The target was a GST N-terminal domain-containing protein from Petrosaviidae.

Target sequence: LFASEINPMAQVPTIVDGRFKLFESHAILRYLATVFPGVPDHWYPADLFTRAKLESVLDWHHSNLRRGAATYVLHTALGPALGLTPNPETAKEAEKLLSRSLGTIETVWLKGDAKFLNGNPQPSIADLSLVCEIMQLEVVGDERRDRILGPHDKVRAWMENVKKATSPHFDEVHELIFKLKARLNPAASKL

Starting binder: MSEEDKRKIRLIFAYSEEEFEAALDSDGDGPLVLTFTPKHNVPEIMLYLMLLTIMADLASHGFPELREMLEEYIREANESFRRRS

Here is the predicted structure of the unmutated complex.
Amino acid sequence: LFASEINPMAQVPTIVDGRFKLFESHAILRYLATVFPGVPDHWYPADLFTRAKLESVLDWHHSNLRRGAATYVLHTALGPALGLTPNPETAKEAEKLLSRSLGTIETVWLKGDAKFLNGNPQPSIADLSLVCEIMQLEVVGDERRDRILGPHDKVRAWMENVKKATSPHFDEVHELIFKLKARLNPAASKL
Amino acid sequence: MSEEDKRKIRLIFAYSEEEFEAALDSDGDGPLVLTFTPKHNVPEIMLYLMLLTIMADLASHGFPELREMLEEYIREANESFRRRS
């Protein structure tokens, strides 16, 4: 009863700060970046034009990059573990969307010598949201991941920039992904 | 107790109403709850929480195998936060 009022869809994740409750990952990121003292402005810039461009990325994310990446991972690495019969055509279509999405990131948001999205000198919650989405490709194994990321030099450089800017926390959080990668791709695997 | 000592920020990783209720009722010790009391290193800890928020979101969309790993990681992170706080 009370849980349904706090999180009416029972969705992960939910944050609770005293009496304040909030779900949806992008909303939570905005909250964490702005409500607490000392958090650098670049995570969610107060400048409205900079923020509007950041919001465009966040609104684009779930129906494009996530849809491609998550569907691909589901139909290649996770299917048997979930009792799902992988559909090769679904995986193929998801890979096309994923590759187009990576291309969009490069051509639209990583123009020229950009180190972070929109050419910003420091990363924002949009950089975090998108790079972490791409990191799930680790679980499909090195061959598949390298084939997909290989054509996207700017994406790979950008991901390294984000890892470096958030060290050591980025690597600490992603230990979970690498453990899952090893579980799904044991040394005897022929991926 | 100071206002800082009483404030708890909880990030809940529950996947069902039953698990959500259990996590909400816990005092920061639940297997699916990360608890932070903001005192020191707030910018660093907020970055960590932002990254973990995204990881929890990804887990909700297709990584049930991460649940066991997340529970262990959350337990370790809660221990680390207690030491830092």
């Amino acid at each position: 009863l009370f849980a349904s009022e706090i999180n009416p869809m029972a969705q992960v994740p939910t944050i609770v700060d005293g009496r304040f409750k909030l779900f949806e990952s992008h909303a939570i990121l905005r909250y964490l970046a702005t409500v607490f003292p000392g958090v650098p402005d670049h995570w969610y810039p107060a400048d409205l034009f900079t923020r509007a461009k950041l919001e465009s990325v966040l609104d684009w994310h779930h129906s494009n990059l996530r849809r491609g990446a998550a569907t691909y991972v589901l139909h290649t690495a996770l299917g048997p573990a979930l009792g799902l019969t992988p559909n090769p055509e679904t995986a193929k279509e998801a890979e096309k969307l994923l590759s187009r999405s990576l291309g969009t990131i490069e051509t639209v948001w990583l123009k020229g010598d950009a180190k972070f999205l929109n050419g910003n000198p420091q990363p924002s919650i949009a950089d975090l949201s998108l790079v972490c989405e791409i990191m799930q490709l680790e679980v499909v194994g090195d061959e598949r991941r390298d084939r997909i990321l290989g054509p996207h030099d700017k994406v790979r450089a950008w991901m390294e920039n984000v890892k470096k800017a958030t060290s050591p926390h980025f690597d600490e959080v992603h230990e979970l992904i690498f453990k899952l990668k090893a579980r799904l791709n044991p040394a005897a695997s022929k991926l | 107790m100071s206002e800082e000592d009483k404030r708890k920020i909880r990030l809940i990783f529950a996947y069902s109403e039953e698990e959500f209720e259990a996590a909400l009722d816990s005092d920061g010790d639940g297997p699916l709850v990360l608890t932070f009391t903001p005192k020191h290193n707030v910018p660093e800890i907020m970055l960590y929480l932002m990254l973990l928020t995204i990881m929890a979101d990804l887990a909700s969309h297709g990584f049930p195998e991460l649940r066991e790993m997340l529970e262990e990681y959350i337990r370790e992170a809660n221990e680390s936060f207690r030491r830092r706080s």

All structures and binding effects described here were computed, not measured.

The first mutant, p.Arg7Val/p.Leu47Tyr, had lower predicted affinity than the starting binder, which remained the incumbent. Binder loop residue Arg7 gave up a salt bridge to target Asp17 and packing against Phe36. In binder helix 2, Leu47 had nestled among target Trp43, Leu128, Thr166 and His169, whereas tyrosine kept only His169. Either replacement could have been responsible.

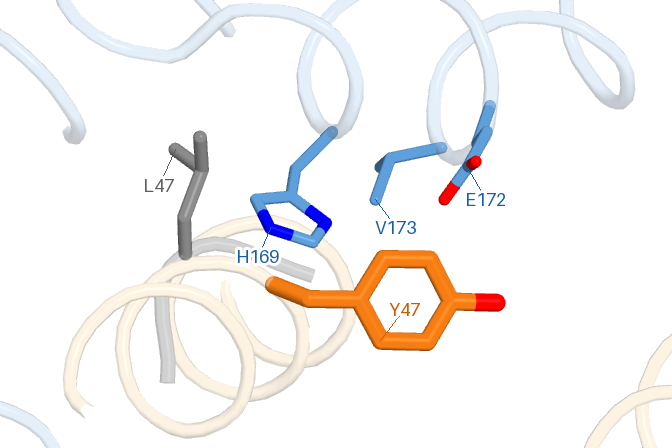
The p.Leu47Tyr site, with the old side chain in gray overlaid on the new pose, the new one in orange, and target His169, Glu172 and Val173 in blue. Each close-up shows one of several predicted models, with close polar atoms joined by dashes; only those that persist from model to model count as bonds in the text.

With p.Tyr73Glu in helix 3, predicted affinity was essentially unchanged, and the incumbent stayed. Packing against target Leu176 gave way to a like charge near target Glu172. The contacts did not explain why this was tolerated.

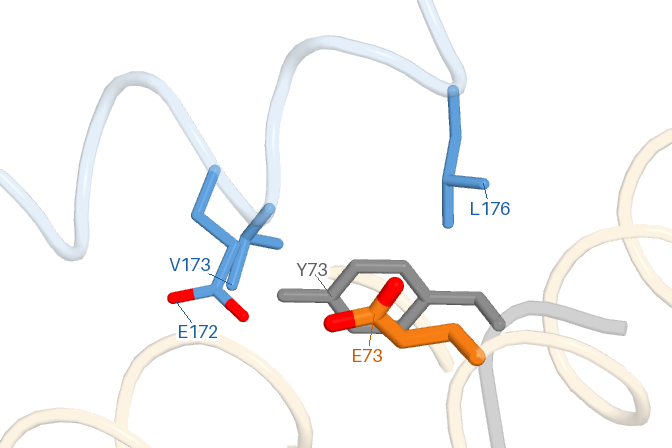
Replacement p.Tyr73Glu beside target Glu172, Val173 and Leu176.

The helix 3 mutant p.Glu65Arg was predicted to bind much more weakly. Glutamate had rested against target Arg183, while arginine only grazed Ala81, Leu82 and Leu180. A positive charge near Arg183 was probably unfavorable.

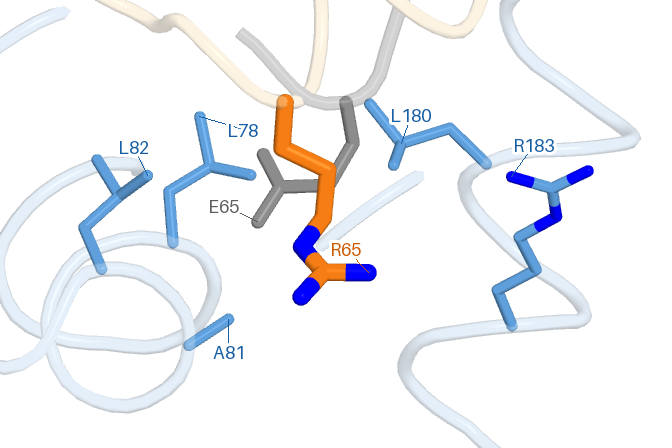
Replacement p.Glu65Arg with target Leu82, Leu180 and Arg183.

The modelled interaction became far weaker with p.Pro43Ser in helix 2. Both residues lay against target Pro40, but contacts shifted elsewhere, with binder Tyr15 and Phe20 leaving target Val12 and Thr14. Proline's rigidity may have helped position the helix.

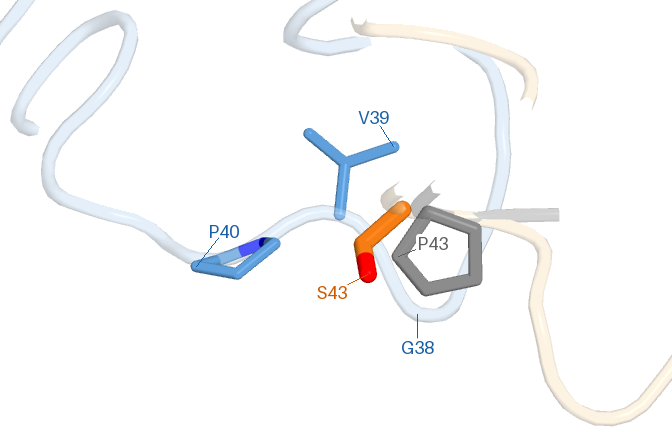
Replacement p.Pro43Ser near target Gly38, Val39 and Pro40.

Next door, p.Glu44Gln was predicted to weaken binding. Both side chains leaned on target His169, so the lost negative charge may have mattered more than shape.

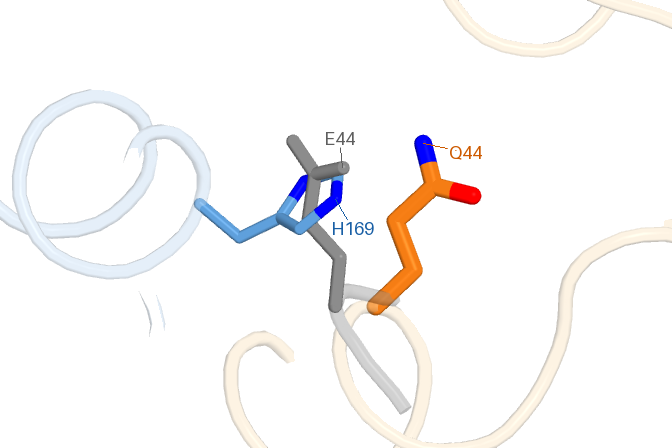
Overlay of p.Glu44Gln beside target His169.

Predicted affinity was lower for p.Ala14Val/p.Tyr73Phe. Valine in the binder loop, like alanine, scarcely reached the target, while Phe73 kept target Leu176 and added Glu172 and Val173. Binder Tyr15 and Phe20 lost their packing, a possible cost that could not be assigned to either replacement.

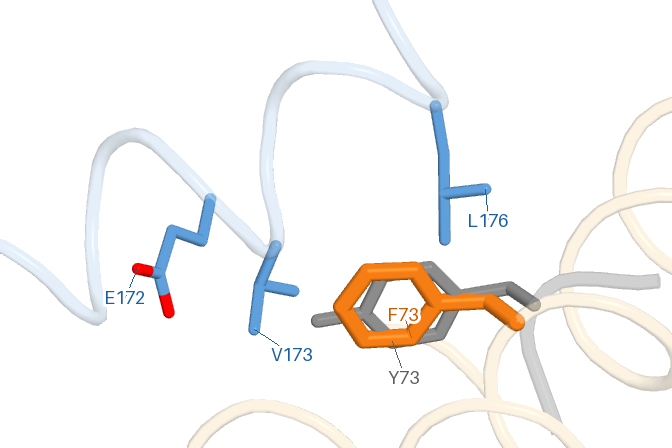
Replacement p.Tyr73Phe with target Glu172, Val173 and Leu176.

The mutant p.Ala14Pro was predicted to bind more tightly and became the incumbent. Alanine had only brushed target Ala10, Gln11 and Val12, whereas proline settled against the latter two. Binder Leu24 and Met55 also gained target Lys21 and Leu176, although Tyr15 left Val12. Proline restricts the backbone and may have held this loop in a shape suited to the target.

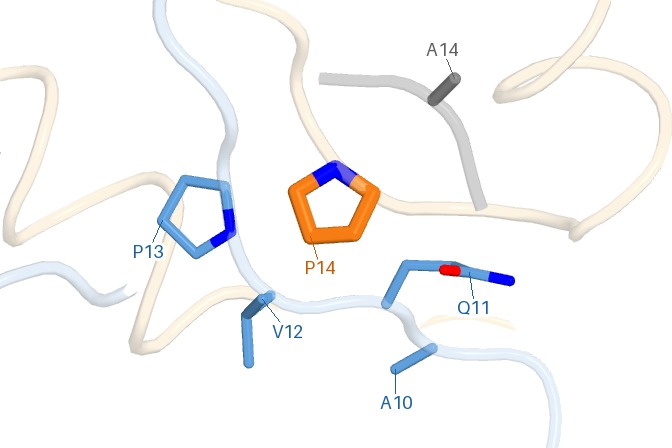
Replacement p.Ala14Pro alongside target Ala10, Gln11, Val12 and Pro13.

Against the Pro14 incumbent, p.Pro38Arg had much lower predicted affinity. Neither residue in this binder loop touched the target consistently, so direct contacts offered no explanation. A change in loop shape was possible, since binder Ile9, Leu24 and Ala56 all lost contacts.

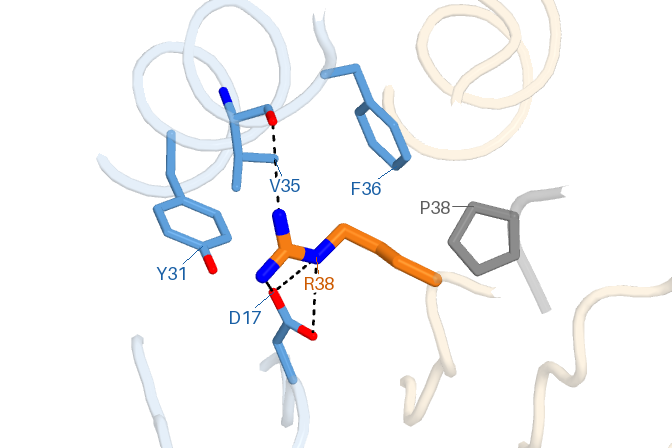
Replacement p.Pro38Arg with target Tyr31, Val35 and Phe36.

In helix 1, p.Phe20Tyr weakened the modelled interaction. Phenylalanine had lain against target Gln11 and Thr14, and tyrosine retained only Thr14. The added hydroxyl may have fitted poorly, outweighing new packing by binder Leu11 and Phe13.

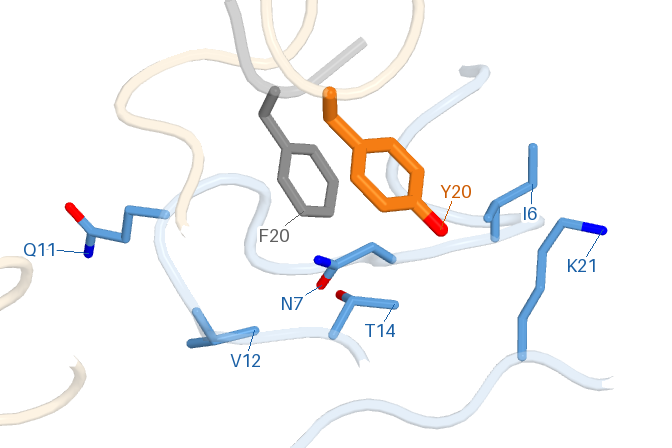
Replacement p.Phe20Tyr near target Gln11, Thr14 and Lys21.

The strand 1 mutant p.Arg10Trp was predicted to bind more weakly. Both residues made a backbone hydrogen bond to target Val16 and packed against it, leaving no local explanation. Farther away, binder Leu58 lost target Cys132 and Glu133.

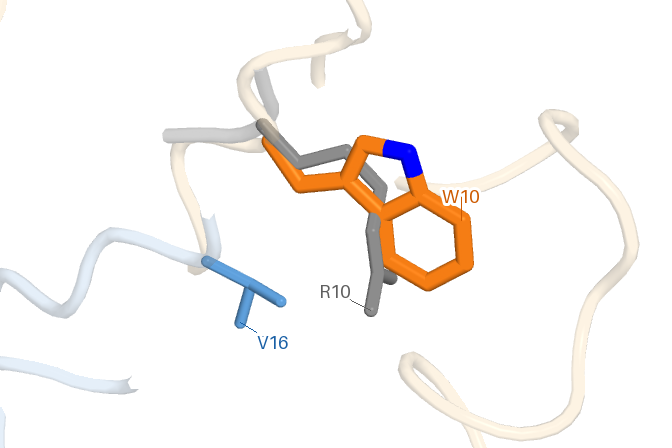
Replacement p.Arg10Trp beside target Val16.

Predicted affinity was far lower with p.Leu66Val in helix 3. Valine still met target Leu180, as leucine had, but binder Met55 lost target Leu176. A shorter, beta-branched side chain may have supported the helix and its packing less well.

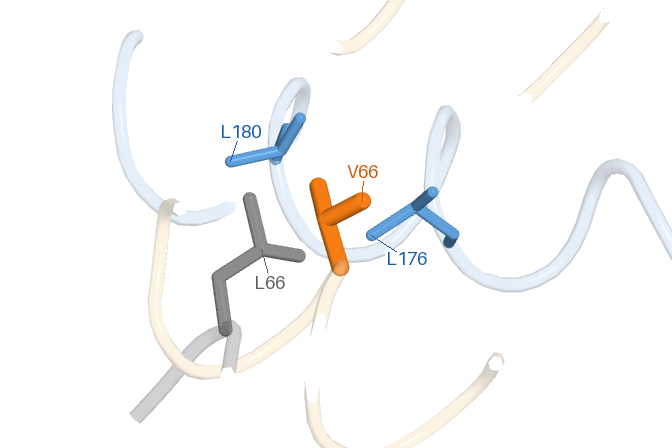
Overlay of p.Leu66Val with target Leu176 and Leu180.

Together, p.Thr53Ser/p.Gly62Gln were predicted to weaken binding. In helix 2, Thr53 had fitted against target Ser25, Ile28 and Leu29, whereas serine made only glancing contacts. The loop glycine had lacked a steady partner, and Gln62 added hydrogen bonds to target Gln136 and the Ala70 backbone, plus packing on Ala70 and Leu78. Those gains apparently did not offset the losses, which included binder Asp57's hydrogen bond to target Ser25, but neither replacement was tested alone.

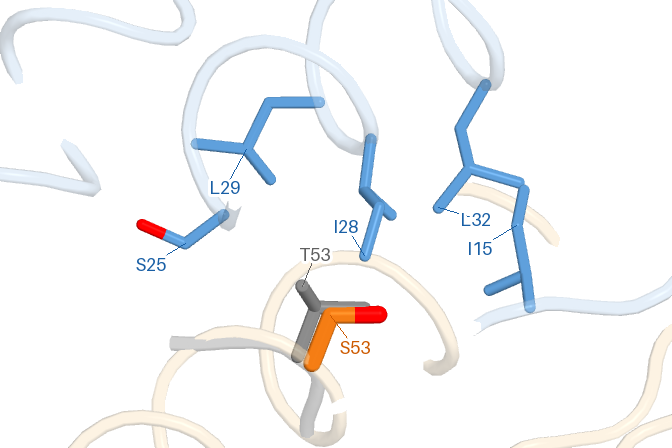
Replacement p.Thr53Ser among target Ser25, Ile28, Leu29 and Leu32.

The helix 2 replacement p.Ser60Tyr made the modelled interaction much weaker. Serine had skimmed target Asn7, and tyrosine merely skimmed Ile6 and Met9. The large ring found no firm packing, though that hardly explained the size of the drop.

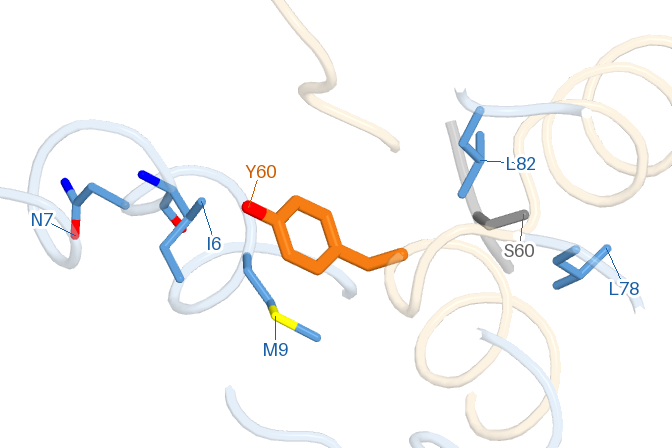
Replacement p.Ser60Tyr near target Ile6, Asn7 and Met9.

For p.Leu66Arg, predicted affinity was lower. Arginine preserved the contact with target Leu180 and added a hydrogen bond to Gln136, but binder Met55 again lost target Leu176. Together with the valine result, this suggested that leucine's shape and hydrophobicity suited the site.

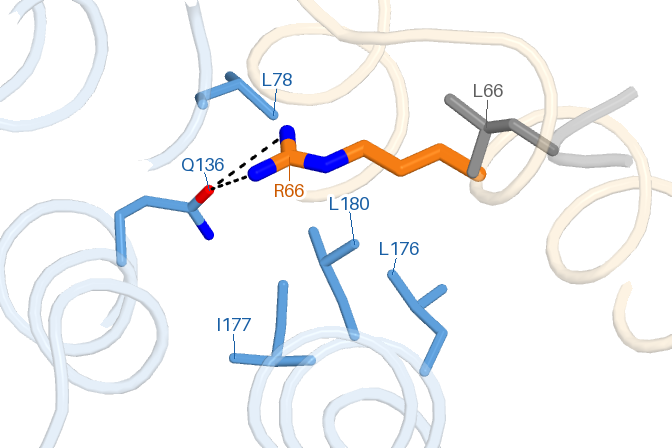
Overlay of p.Leu66Arg with target Gln136, Leu176 and Leu180.

The mutant p.Ile54Leu, in helix 2, was predicted to bind more weakly. Leucine retained target Leu29, Leu128 and Cys132 and added Ser129, yet binder Leu58 lost Cys132 and Glu133. The altered branching may have disturbed packing one turn along the helix.

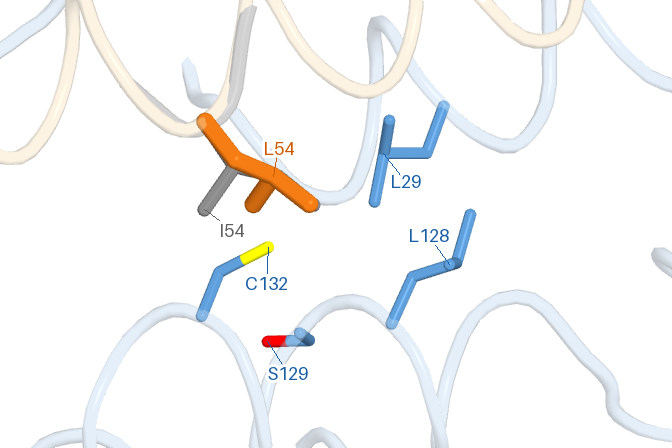
Replacement p.Ile54Leu among target Leu29, Leu128, Ser129 and Cys132.

Near the end of helix 3, p.Arg84Lys lowered predicted affinity. Arginine had formed a hydrogen bond to target His169 and a salt bridge with Glu172, while lysine hardly reached Glu172. Charge alone seemed unable to replace arginine's reach and hydrogen bonding.

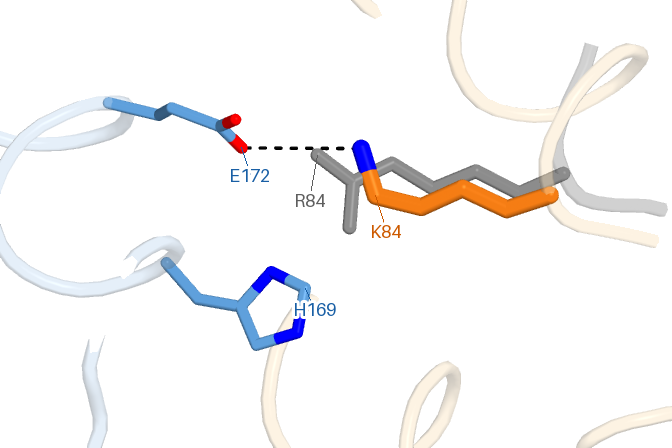
Replacement p.Arg84Lys beside target His169 and Glu172.

The helix 2 pair p.Ile45Val/p.Met50Arg was predicted to strengthen binding and was carried forward. Ile45 had made no steady contact, whereas valine met target Leu32. Met50 had sat among target Leu29, Leu32, Trp43 and Leu128. Arginine lay along target Leu29, Leu128, Ser129 and Cys132, hydrogen-bonded to Ser25, His61 and Ser129, and formed a salt bridge with Glu133. The pose also shifted, with binder Leu11 and Phe13 gaining target Ile15 and Pro13 as binder Pro14 left Val12. The polar network plausibly helped, but the contribution of each replacement was not isolated.

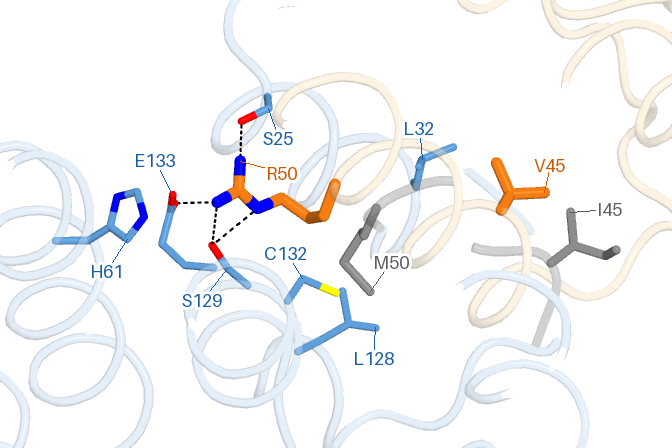
Overlay of p.Ile45Val/p.Met50Arg with target Ser25, Leu32, His61, Ser129 and Glu133.

The best design overall carried p.Ala14Pro/p.Ile45Val/p.Met50Arg. Its predicted affinity was far higher than the starting binder's, and its interface was modelled with confidence.

Final binder: MSEEDKRKIRLIFPYSEEEFEAALDSDGDGPLVLTFTPKHNVPEVMLYLRLLTIMADLASHGFPELREMLEEYIREANESFRRRS

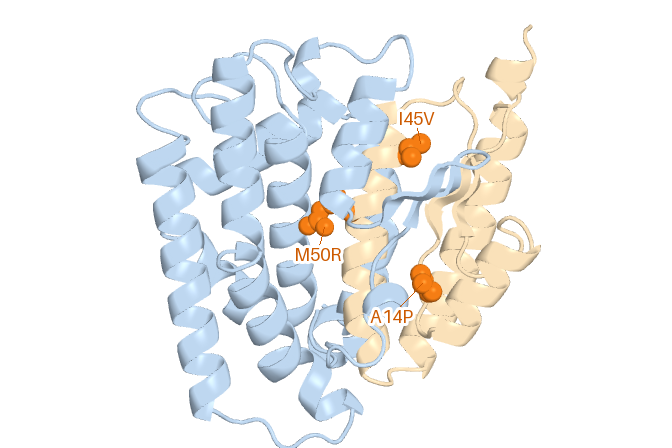
The whole final complex, with the target in pale blue, the binder in pale orange and the side chains of p.Ala14Pro/p.Ile45Val/p.Met50Arg as orange spheres.

Overall, the predictions favored a binder that paired a strand with the target and laid a largely hydrophobic helix across its helices. Binder residues 10 and 12 made backbone hydrogen bonds to target Val16 and Thr14, with proline preferred at 14 in the following loop. In the final pose, nonpolar Met46, Leu47 and Leu49 covered the target surface around Leu29 and Leu128, while Leu51, Met55, Phe63 and Leu66 covered the stretch from target Val173 to Leu184. Arg50, favored in combination with Val45, reached the polar site around target Glu133, and binder Arg7 and Asp57 supplied opposite charges to target Asp17 and Arg66.

In the backgrounds tested, the predictions also favored keeping binder Phe20, Glu44, Ile54, Leu66 and the arginines at 10 and 84, often even over close chemical relatives. They argued most strongly against serine for Pro43, arginine for Pro38 or Glu65, tyrosine at 60 and valine at 66. Added contacts alone were a poor guide, since several mutants gained them while losing packing elsewhere and were predicted to bind more weakly.